Tuning a minibinder against SiaC

The target was a bacterial SiaC family regulatory phosphoprotein domain-containing protein, and the sequence used may cover just one domain of it.

Target sequence: MENLYVAATKSSPEINFDCKNNILEIKGESYPENTAKFYTPVISWLNEYVDALDAEQVTVNIELIYFNSSSSKVLLDIFDIFDELAGQGKQITLNWIFDVENENVEEAGEEFQEDFESLTFNLVPKEED

Starting binder sequence: MSDERRRYRRKYRWLLWWFLRRLRLIRHAGQNGAEAFYAEEPEVFAMMDAEEQEIYRALMRRYLQ

Folding the sequences together gives this model.
């Protein structure tokens, strides 16, 4: 299978999924006009990826400045996909990267972290450089 | 608690949060506005799996009937 790259827009994040190095990144803002239309190819790619995954380690980096409620539903679905893999013994590391001044995103990460026990869900304060 | 029960709990918590937010919008916008807002949210429902749709229908029955 091939990598997935989707360029960021004002309302949708950059998707940079590297299946050769097993580093999956989502960065930017997420309030697309049609959430399902934007995320369906992302979810389809992820399902194919986990079905074909042979590697023992996957890194997932999520760095969102803002996301709306429909996007949070998709995030929950994405986390469920990786939580299932972690429950099967794969070493999945999910990094929730946030600006410490962004209380809403930090709080959302804390709430997501509470919901997932198999998945290594790290809260990663963004360095200010 | 099993992974299945934890996953169900996560779905339920998110759906409850989302549903109560919608209910607040219904009260704020009034009855006519509420029907229009409800009709315009098929996007989230279409993204739900069967279990989530059943939770959503149960919330509808509990809070709107």
């Amino acid at each position: 299978m091939e990598n997935l790259y989707v360029a960021a827009t004002k309302s949708s994040p950059e998707i940079n999924f590297d299946c050769k190095n097993n580093i999956l990144e989502i960065k930017g803002e997420s309030y697309p006009e049609n959430t399902a239309k934007f995320y369906t190819p992302v979810i389809s790619w992820l399902n194919e990826y986990v079905d074909a995954l042979d590697a023992e380690q996957v890194t997932v980096n999520i760095e969102l400045i803002y996301f709306n409620s429909s996007s949070s539903k998709v995030l929950l679905d994405i986390f469920d996909i990786f939580d299932e893999l972690a429950g099967q013994g794969k070493q999945i590391t999910l990094n929730w990267i946030f600006d410490v001044e962004n209380e809403n995103v930090e709080e959302a990460g804390e709430e997501f972290q509470e919901d997932f026990e198999s998945l290594t869900f790290n809260l990663v304060p963004k360095e200010e450089d | 608690m099993s992974d299945e029960r934890r996953r169900y709990r996560r779905k339920y918590r998110w759906l409850l949060w989302w549903f109560l937010r919608r209910l607040r919008l219904i009260r704020h916008a009034g009855q006519n506005g509420a029907e229009a807002f409800y009709a315009e949210e098929p996007e989230v429902f279409a993204m739900m799996d069967a279990e989530e749709q059943e939770i959503y229908r149960a919330l509808m029955r509990r809070y709107l009937q």

The site on the target was mostly helical. It combined small residues (T35, A36, S69, S70, S72), the positively charged K73, hydrophobic V74 and L76, and an acidic group (D77, D80, D83, E84, D115), with loops adding E33, N34 and F116. The binder was a 65-residue miniprotein with three helices.

All structures and binding outcomes here came from computer predictions of the complex, and none was measured. Each step mutated the running best, initially the starting binder, which could not be placed reliably on the target.

Step 1. R21I+E52D replaced an arginine in the binder's first helix and shortened a glutamate in its third, neither with known contacts. Swapping in the pair gave a weaker predicted binder. Its position remained uncertain, so the lost positive charge and the shorter acidic side chain were both possible causes.

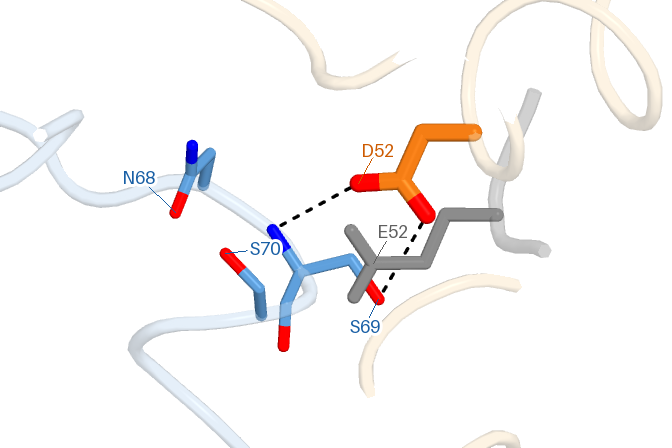
E52D near target N68, S69 and S70, with the old binder laid onto the new pose, the old side chain gray, the new one orange and target residues blue. The close-ups each come from a single predicted structure, whose polar contacts are dashed; only those that persist from model to model count as bonds in the text.

Step 2. M48E changed a methionine with no established partner in a binder loop. The consequence was that predicted binding worsened. A flexible hydrophobic side chain had become an acid, which might have been unwelcome near an acidic site, but no dependable pose supported that idea.

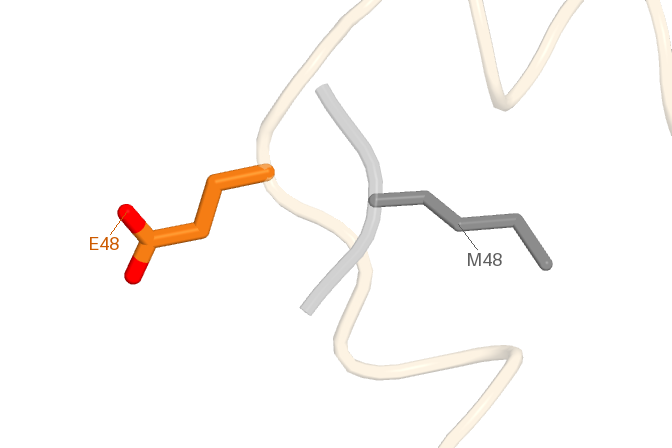
M48E, with the old binder laid onto the new pose and no target residue close enough to draw.

Step 3. R10F+M48E combined that loop mutation with an aromatic ring in the first helix, where the partners of R10 were also unknown. Modelled binding of the target deteriorated. No clear interface emerged, and since M48E had already lost ground alone, the phenylalanine could not be singled out.

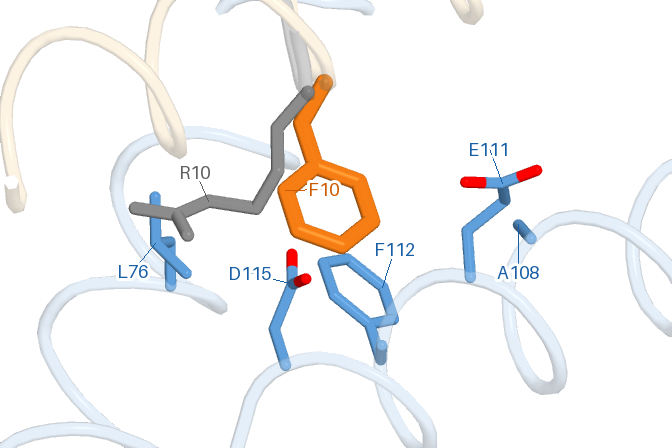
R10F near target L76, A108, E111, F112 and D115, with the old binder overlaid on the new pose.

Step 4. W14S reduced a first-helix tryptophan, its contacts undetermined, to a serine. With it in place, the binder was predicted to underperform the running best. The placement stayed unreliable, but this lone mutation suggested that the large ring supplied something a small hydroxyl group could not.

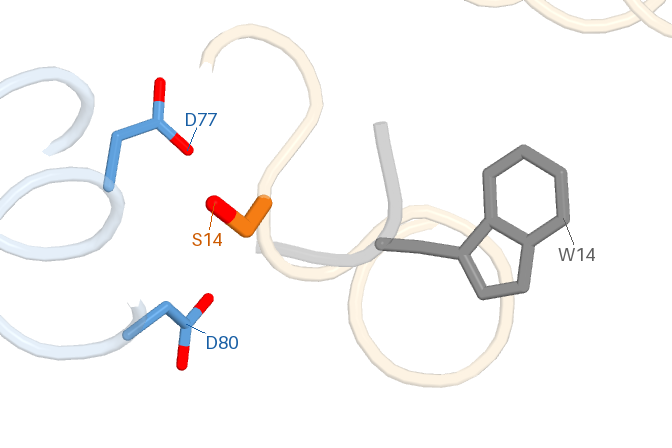
W14S near target D77 and D80, with the old binder overlaid on the new pose.

Step 5. R7E+M47K reversed a charge in the first helix and added one to the second, at positions without assignable contacts. The binder ended up weaker in the prediction. It again lacked a settled position, leaving the result unexplained.

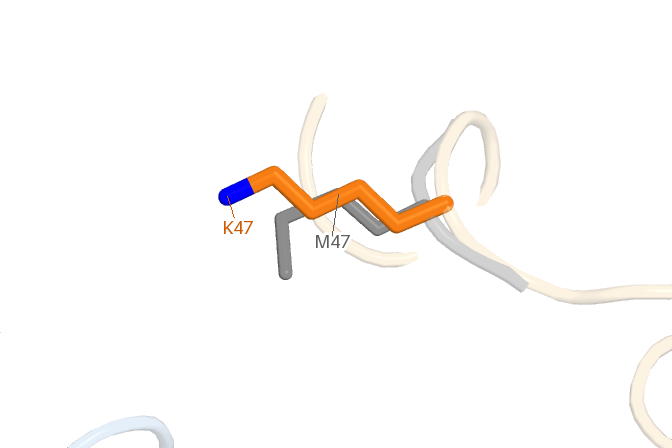
M47K, with the old binder laid onto the new pose and no target residue within drawing distance.

Step 6. R10Q+R13V neutralized two first-helix arginines whose partners were unresolved. The computed effect was poorer binding. Less positive charge could have meant less attraction to the target's acids, although the pose was too uncertain to confirm this.

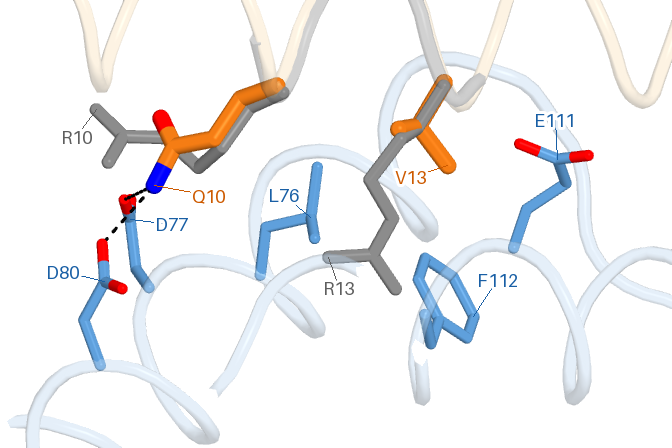
R10Q+R13V near target L76, D77, D80, E111 and F112, with the old binder overlaid on the new pose.

Step 7. R13T changed just one of those arginines, still without defined contacts. Predicted binding remained comparable, and the mutation was not kept. The threonine had no dependable partners either. In this poorly placed binder, at least, the charge at position 13 seemed dispensable.

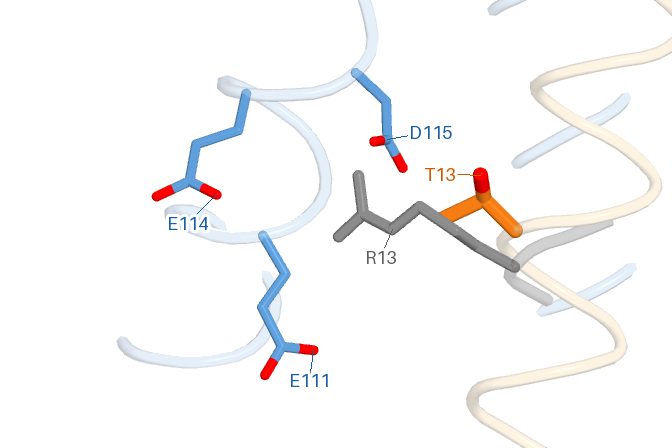
R13T beside target E111, E114 and D115.

Step 8. E52Y put a tyrosine in place of the third-helix glutamate, whose role was unknown. This binder fell short of the running best in the prediction, again without a trustworthy pose. As in step 1, a design lacking E52 had fared worse, hinting that both its charge and its reach mattered.

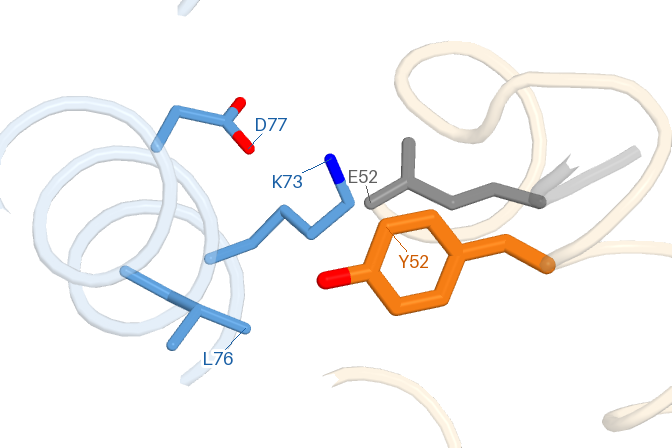
E52Y beside target K73, L76 and D77.

Step 9. R13S+W14N exchanged two large neighbors, neither with mapped contacts, for small polar residues. The swap left a binder expected to be weaker. No reliable contacts explained why, though losing the tryptophan ring fitted the result of step 4.

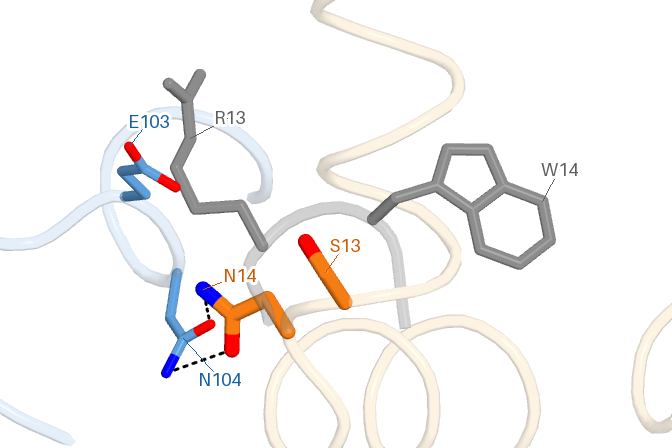
R13S+W14N near target E103 and N104, with the old binder overlaid on the new pose.

Step 10. R10M+W14S removed a charge and a ring, both of uncertain placement, one helical turn apart. Binding worsened in the model, and the interface stayed undefined. W14S had been unfavorable alone, so this said little about the methionine.

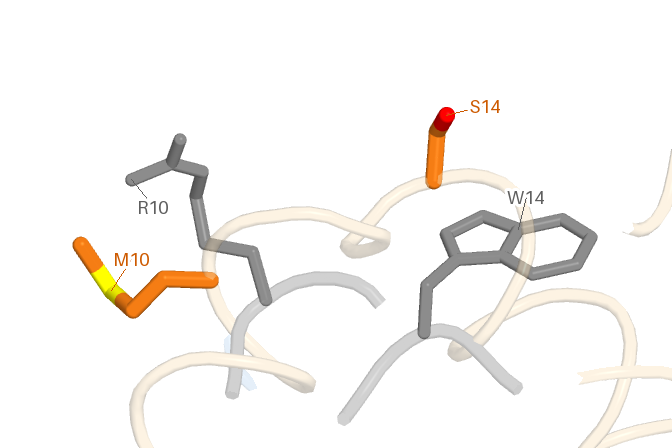
R10M+W14S, with the old binder laid onto the new pose and no target residue near enough to show.

Step 11. R6N replaced an arginine with no identified partner near the start of the first helix. Computed binding afterward stayed about the same. The pose was still ambiguous, and the starting sequence remained the running best.

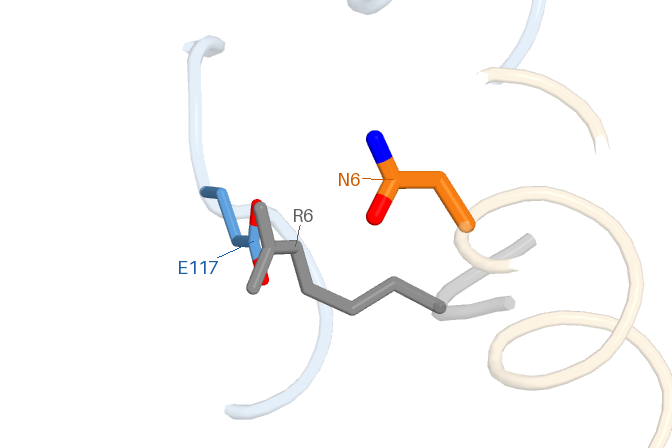
R6N beside target E117.

Step 12. D3S+E43A removed acids from the first and second helices, neither with known contacts. With both in place, the binder outperformed the running best in the prediction, and the pair was carried forward. The complex now had a defined arrangement, in which binder S3 grazed target E84 and binder A43 brushed target S70. Shedding negative charge may have eased repulsion from the acidic site, but neither mutation was tested alone.

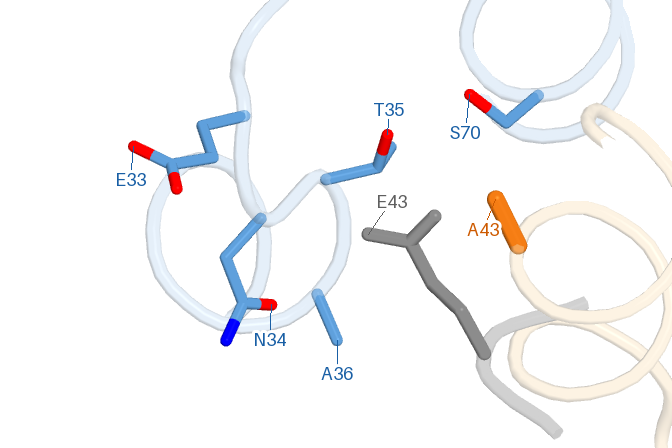
E43A beside target E33, N34, T35, A36 and S70.

Step 13. M47V altered a second-helix methionine that rested against target T35, A36 and V74. Swapping in valine gave a stronger predicted binder, which became the running best. V47 kept those partners and also met target S70 and K73. Its compact, branched side chain probably let the helix sit more snugly against this patch.

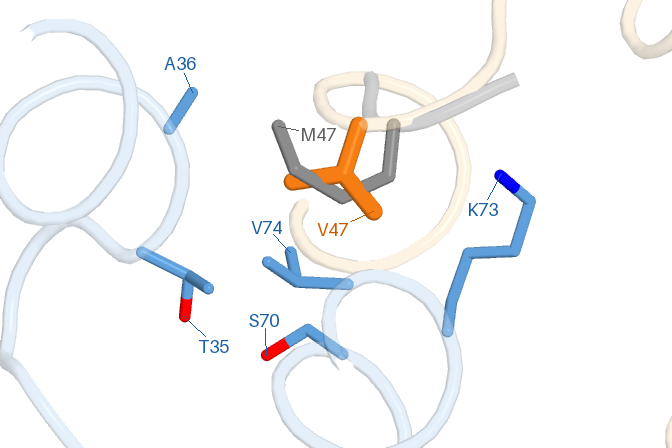
M47V beside target T35, A36, S70, K73 and V74.

Step 14. W17I+A43E replaced a first-helix tryptophan that had no lasting target contact and restored glutamate where alanine had brushed target S70. Predicted binding improved greatly, and both mutations were kept. I17 made no consistent contact either, but binder E43 hydrogen-bonded to the backbone of target T35, and binder R13 gained a salt bridge to target E114. These polar links may have helped, as may the removal of a bulky ring, so the credit could not be divided. The result did show that the favored pose had no need for alanine at position 43.

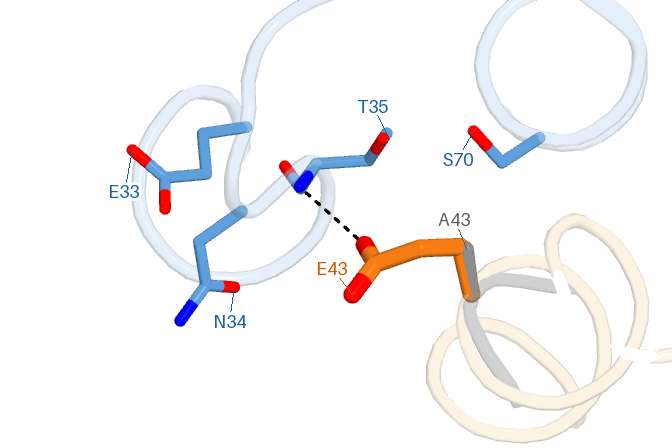
A43E beside target E33, N34, T35 and S70.

Step 15. R7N+W18N changed two first-helix residues: R7 lay against target D80, and W18 skimmed target S69. Modelled binding deteriorated sharply, and the binder could no longer be placed with confidence. Asparagine lacks arginine's reach and its charge, a plausible handicap beside an aspartate, though the tryptophan may also have mattered more than its light contact implied.

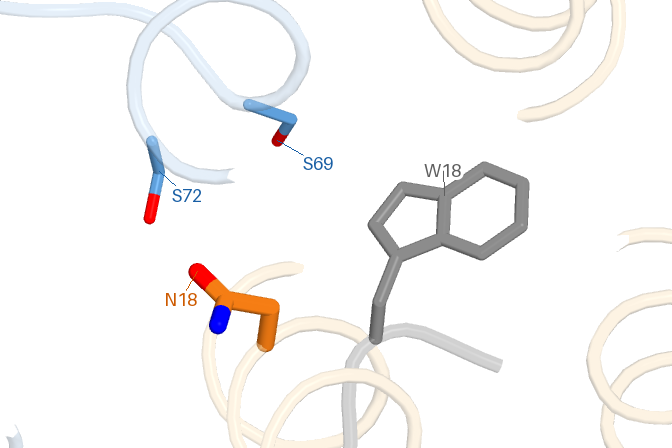
W18N beside target S69 and S72.

Step 16. V44S+E52W replaced a second-helix valine nestled against target S69 and S70, along with the glutamate that leaned on target K73 and formed a salt bridge with it. That glutamate also sat near the like charge of target D77. With this pair, the binder was predicted to fall far below the running best, and its defined pose disappeared. Any relief from repulsion was apparently outweighed by the lost salt bridge, the lost valine packing or the added bulk.

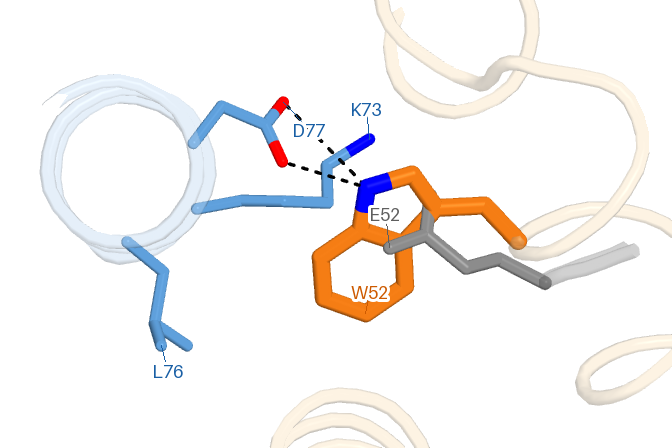
E52W beside target K73, L76 and D77.

Step 17. R22Q neutralized a first-helix arginine that made no persistent contact with the target. The swap produced a stronger predicted binder and was carried forward. Q22 likewise had no regular partner, and the salt bridge from binder R13 to target E114 was lost, so the contacts did not explain the gain.

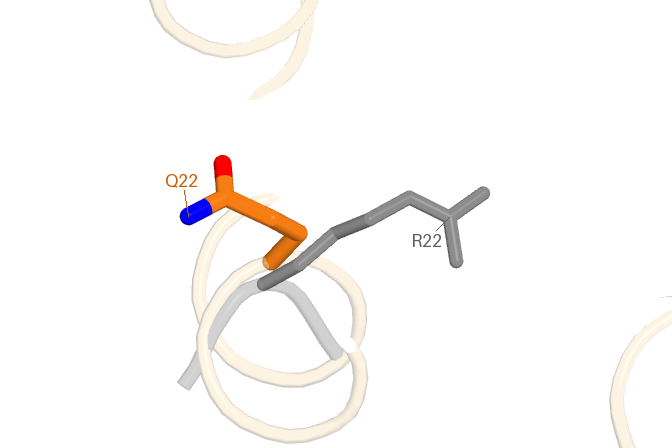
R22Q, with no target residue close enough to draw.

Step 18. W14R+N32D changed a tryptophan that lay across target S69, S72, K73 and L76 and hydrogen-bonded to S72, plus a second-helix asparagine without a stable partner. The consequence was far worse computed binding. The binder shifted, with R14 contacting target L76 and forming a salt bridge to D80, while D32 stayed unengaged. Binder L15 and I17 now met target K73 and D115, respectively, and binder W18 took over the hydrogen bond to S72. Meanwhile, binder R7 lost its packing against target D80, and binder R10 lost its packing and backbone hydrogen bond with target D115. The ring had probably held the helix in register, consistent with every earlier loss of W14, although a contribution from N32D could not be excluded.

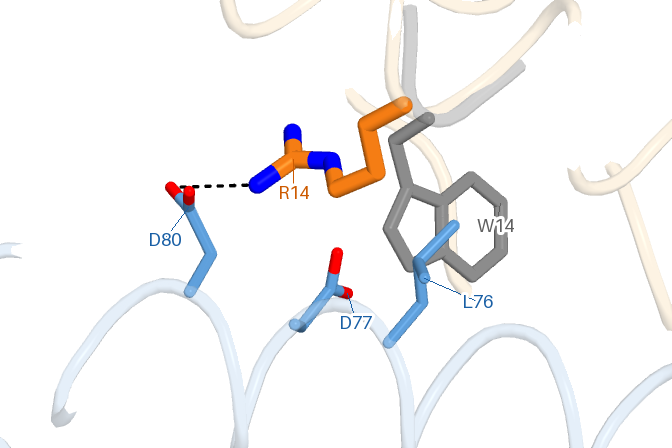
W14R near target L76, D77 and D80, with the old binder overlaid on the new pose.

Step 19. R10L replaced an arginine that formed salt bridges with target D80 and D83, hydrogen-bonded to the backbone of D115 and pressed against D115 and F116. Predicted binding deteriorated severely, and no reliable pose remained. Leucine offers hydrophobic surface but neither a charge nor side-chain hydrogen bonds, so those polar links were likely central. The earlier designs with phenylalanine, glutamine or methionine here agreed, though each carried a second mutation.

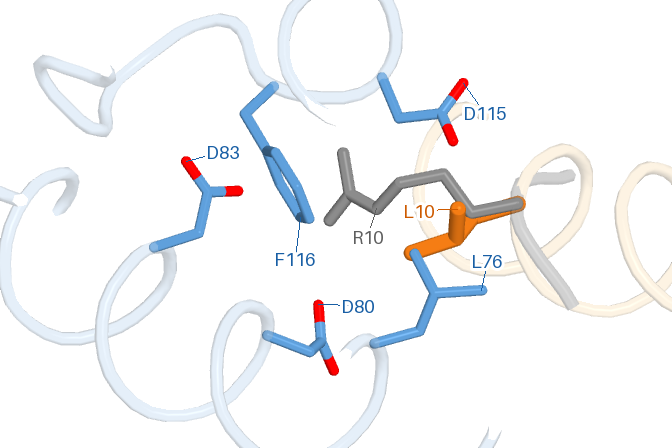
R10L beside target L76, D80, D83, D115 and F116.

The best design overall came from step 17 and ranked far above the start in predicted binding, with a confidently modelled interface. It carried D3S+W17I+R22Q+M47V, position 43 having returned to glutamate.

Final binder sequence: MSSERRRYRRKYRWLLIWFLRQLRLIRHAGQNGAEAFYAEEPEVFAVMDAEEQEIYRALMRRYLQ

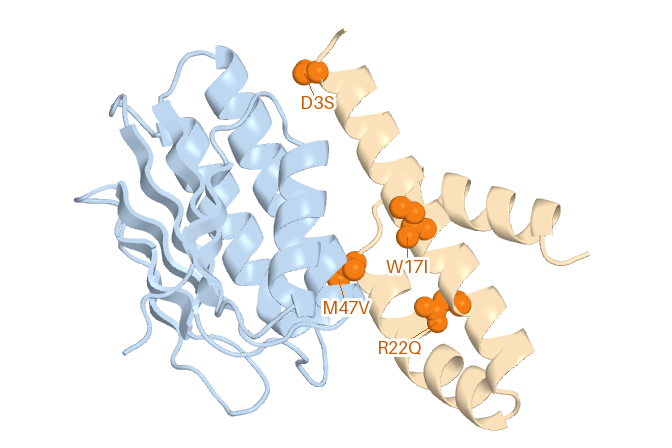
The whole final complex, with the target pale blue, the binder pale orange and side chains that differ from the start as orange spheres.

Against this target, the predictions favored a first helix that presented long, positive side chains to the acidic patch. Binder R10 had the clearest support, linking target D80, D83 and D115. Around it, binder R6, R7 and R13 formed salt bridges with target D83, E84 and D115, respectively, although R6 and R13 had been replaceable in the starting design. Position 14 called for tryptophan, a broad ring able to cover the target surface from S69 to L76 while hydrogen-bonding to S72.

On the second helix, the favored design placed compact valines at 44 and 47 against the patch around target S70, with binder E40 and E43 hydrogen-bonding to target S69 and the T35 backbone. On the third, binder E52 paired with target K73. The predictions argued against replacing binder R10, W14 or E52 and against an acid at 48. Less directly, through paired mutations, they also discouraged giving up R7, W18 or V44, or putting lysine at 47.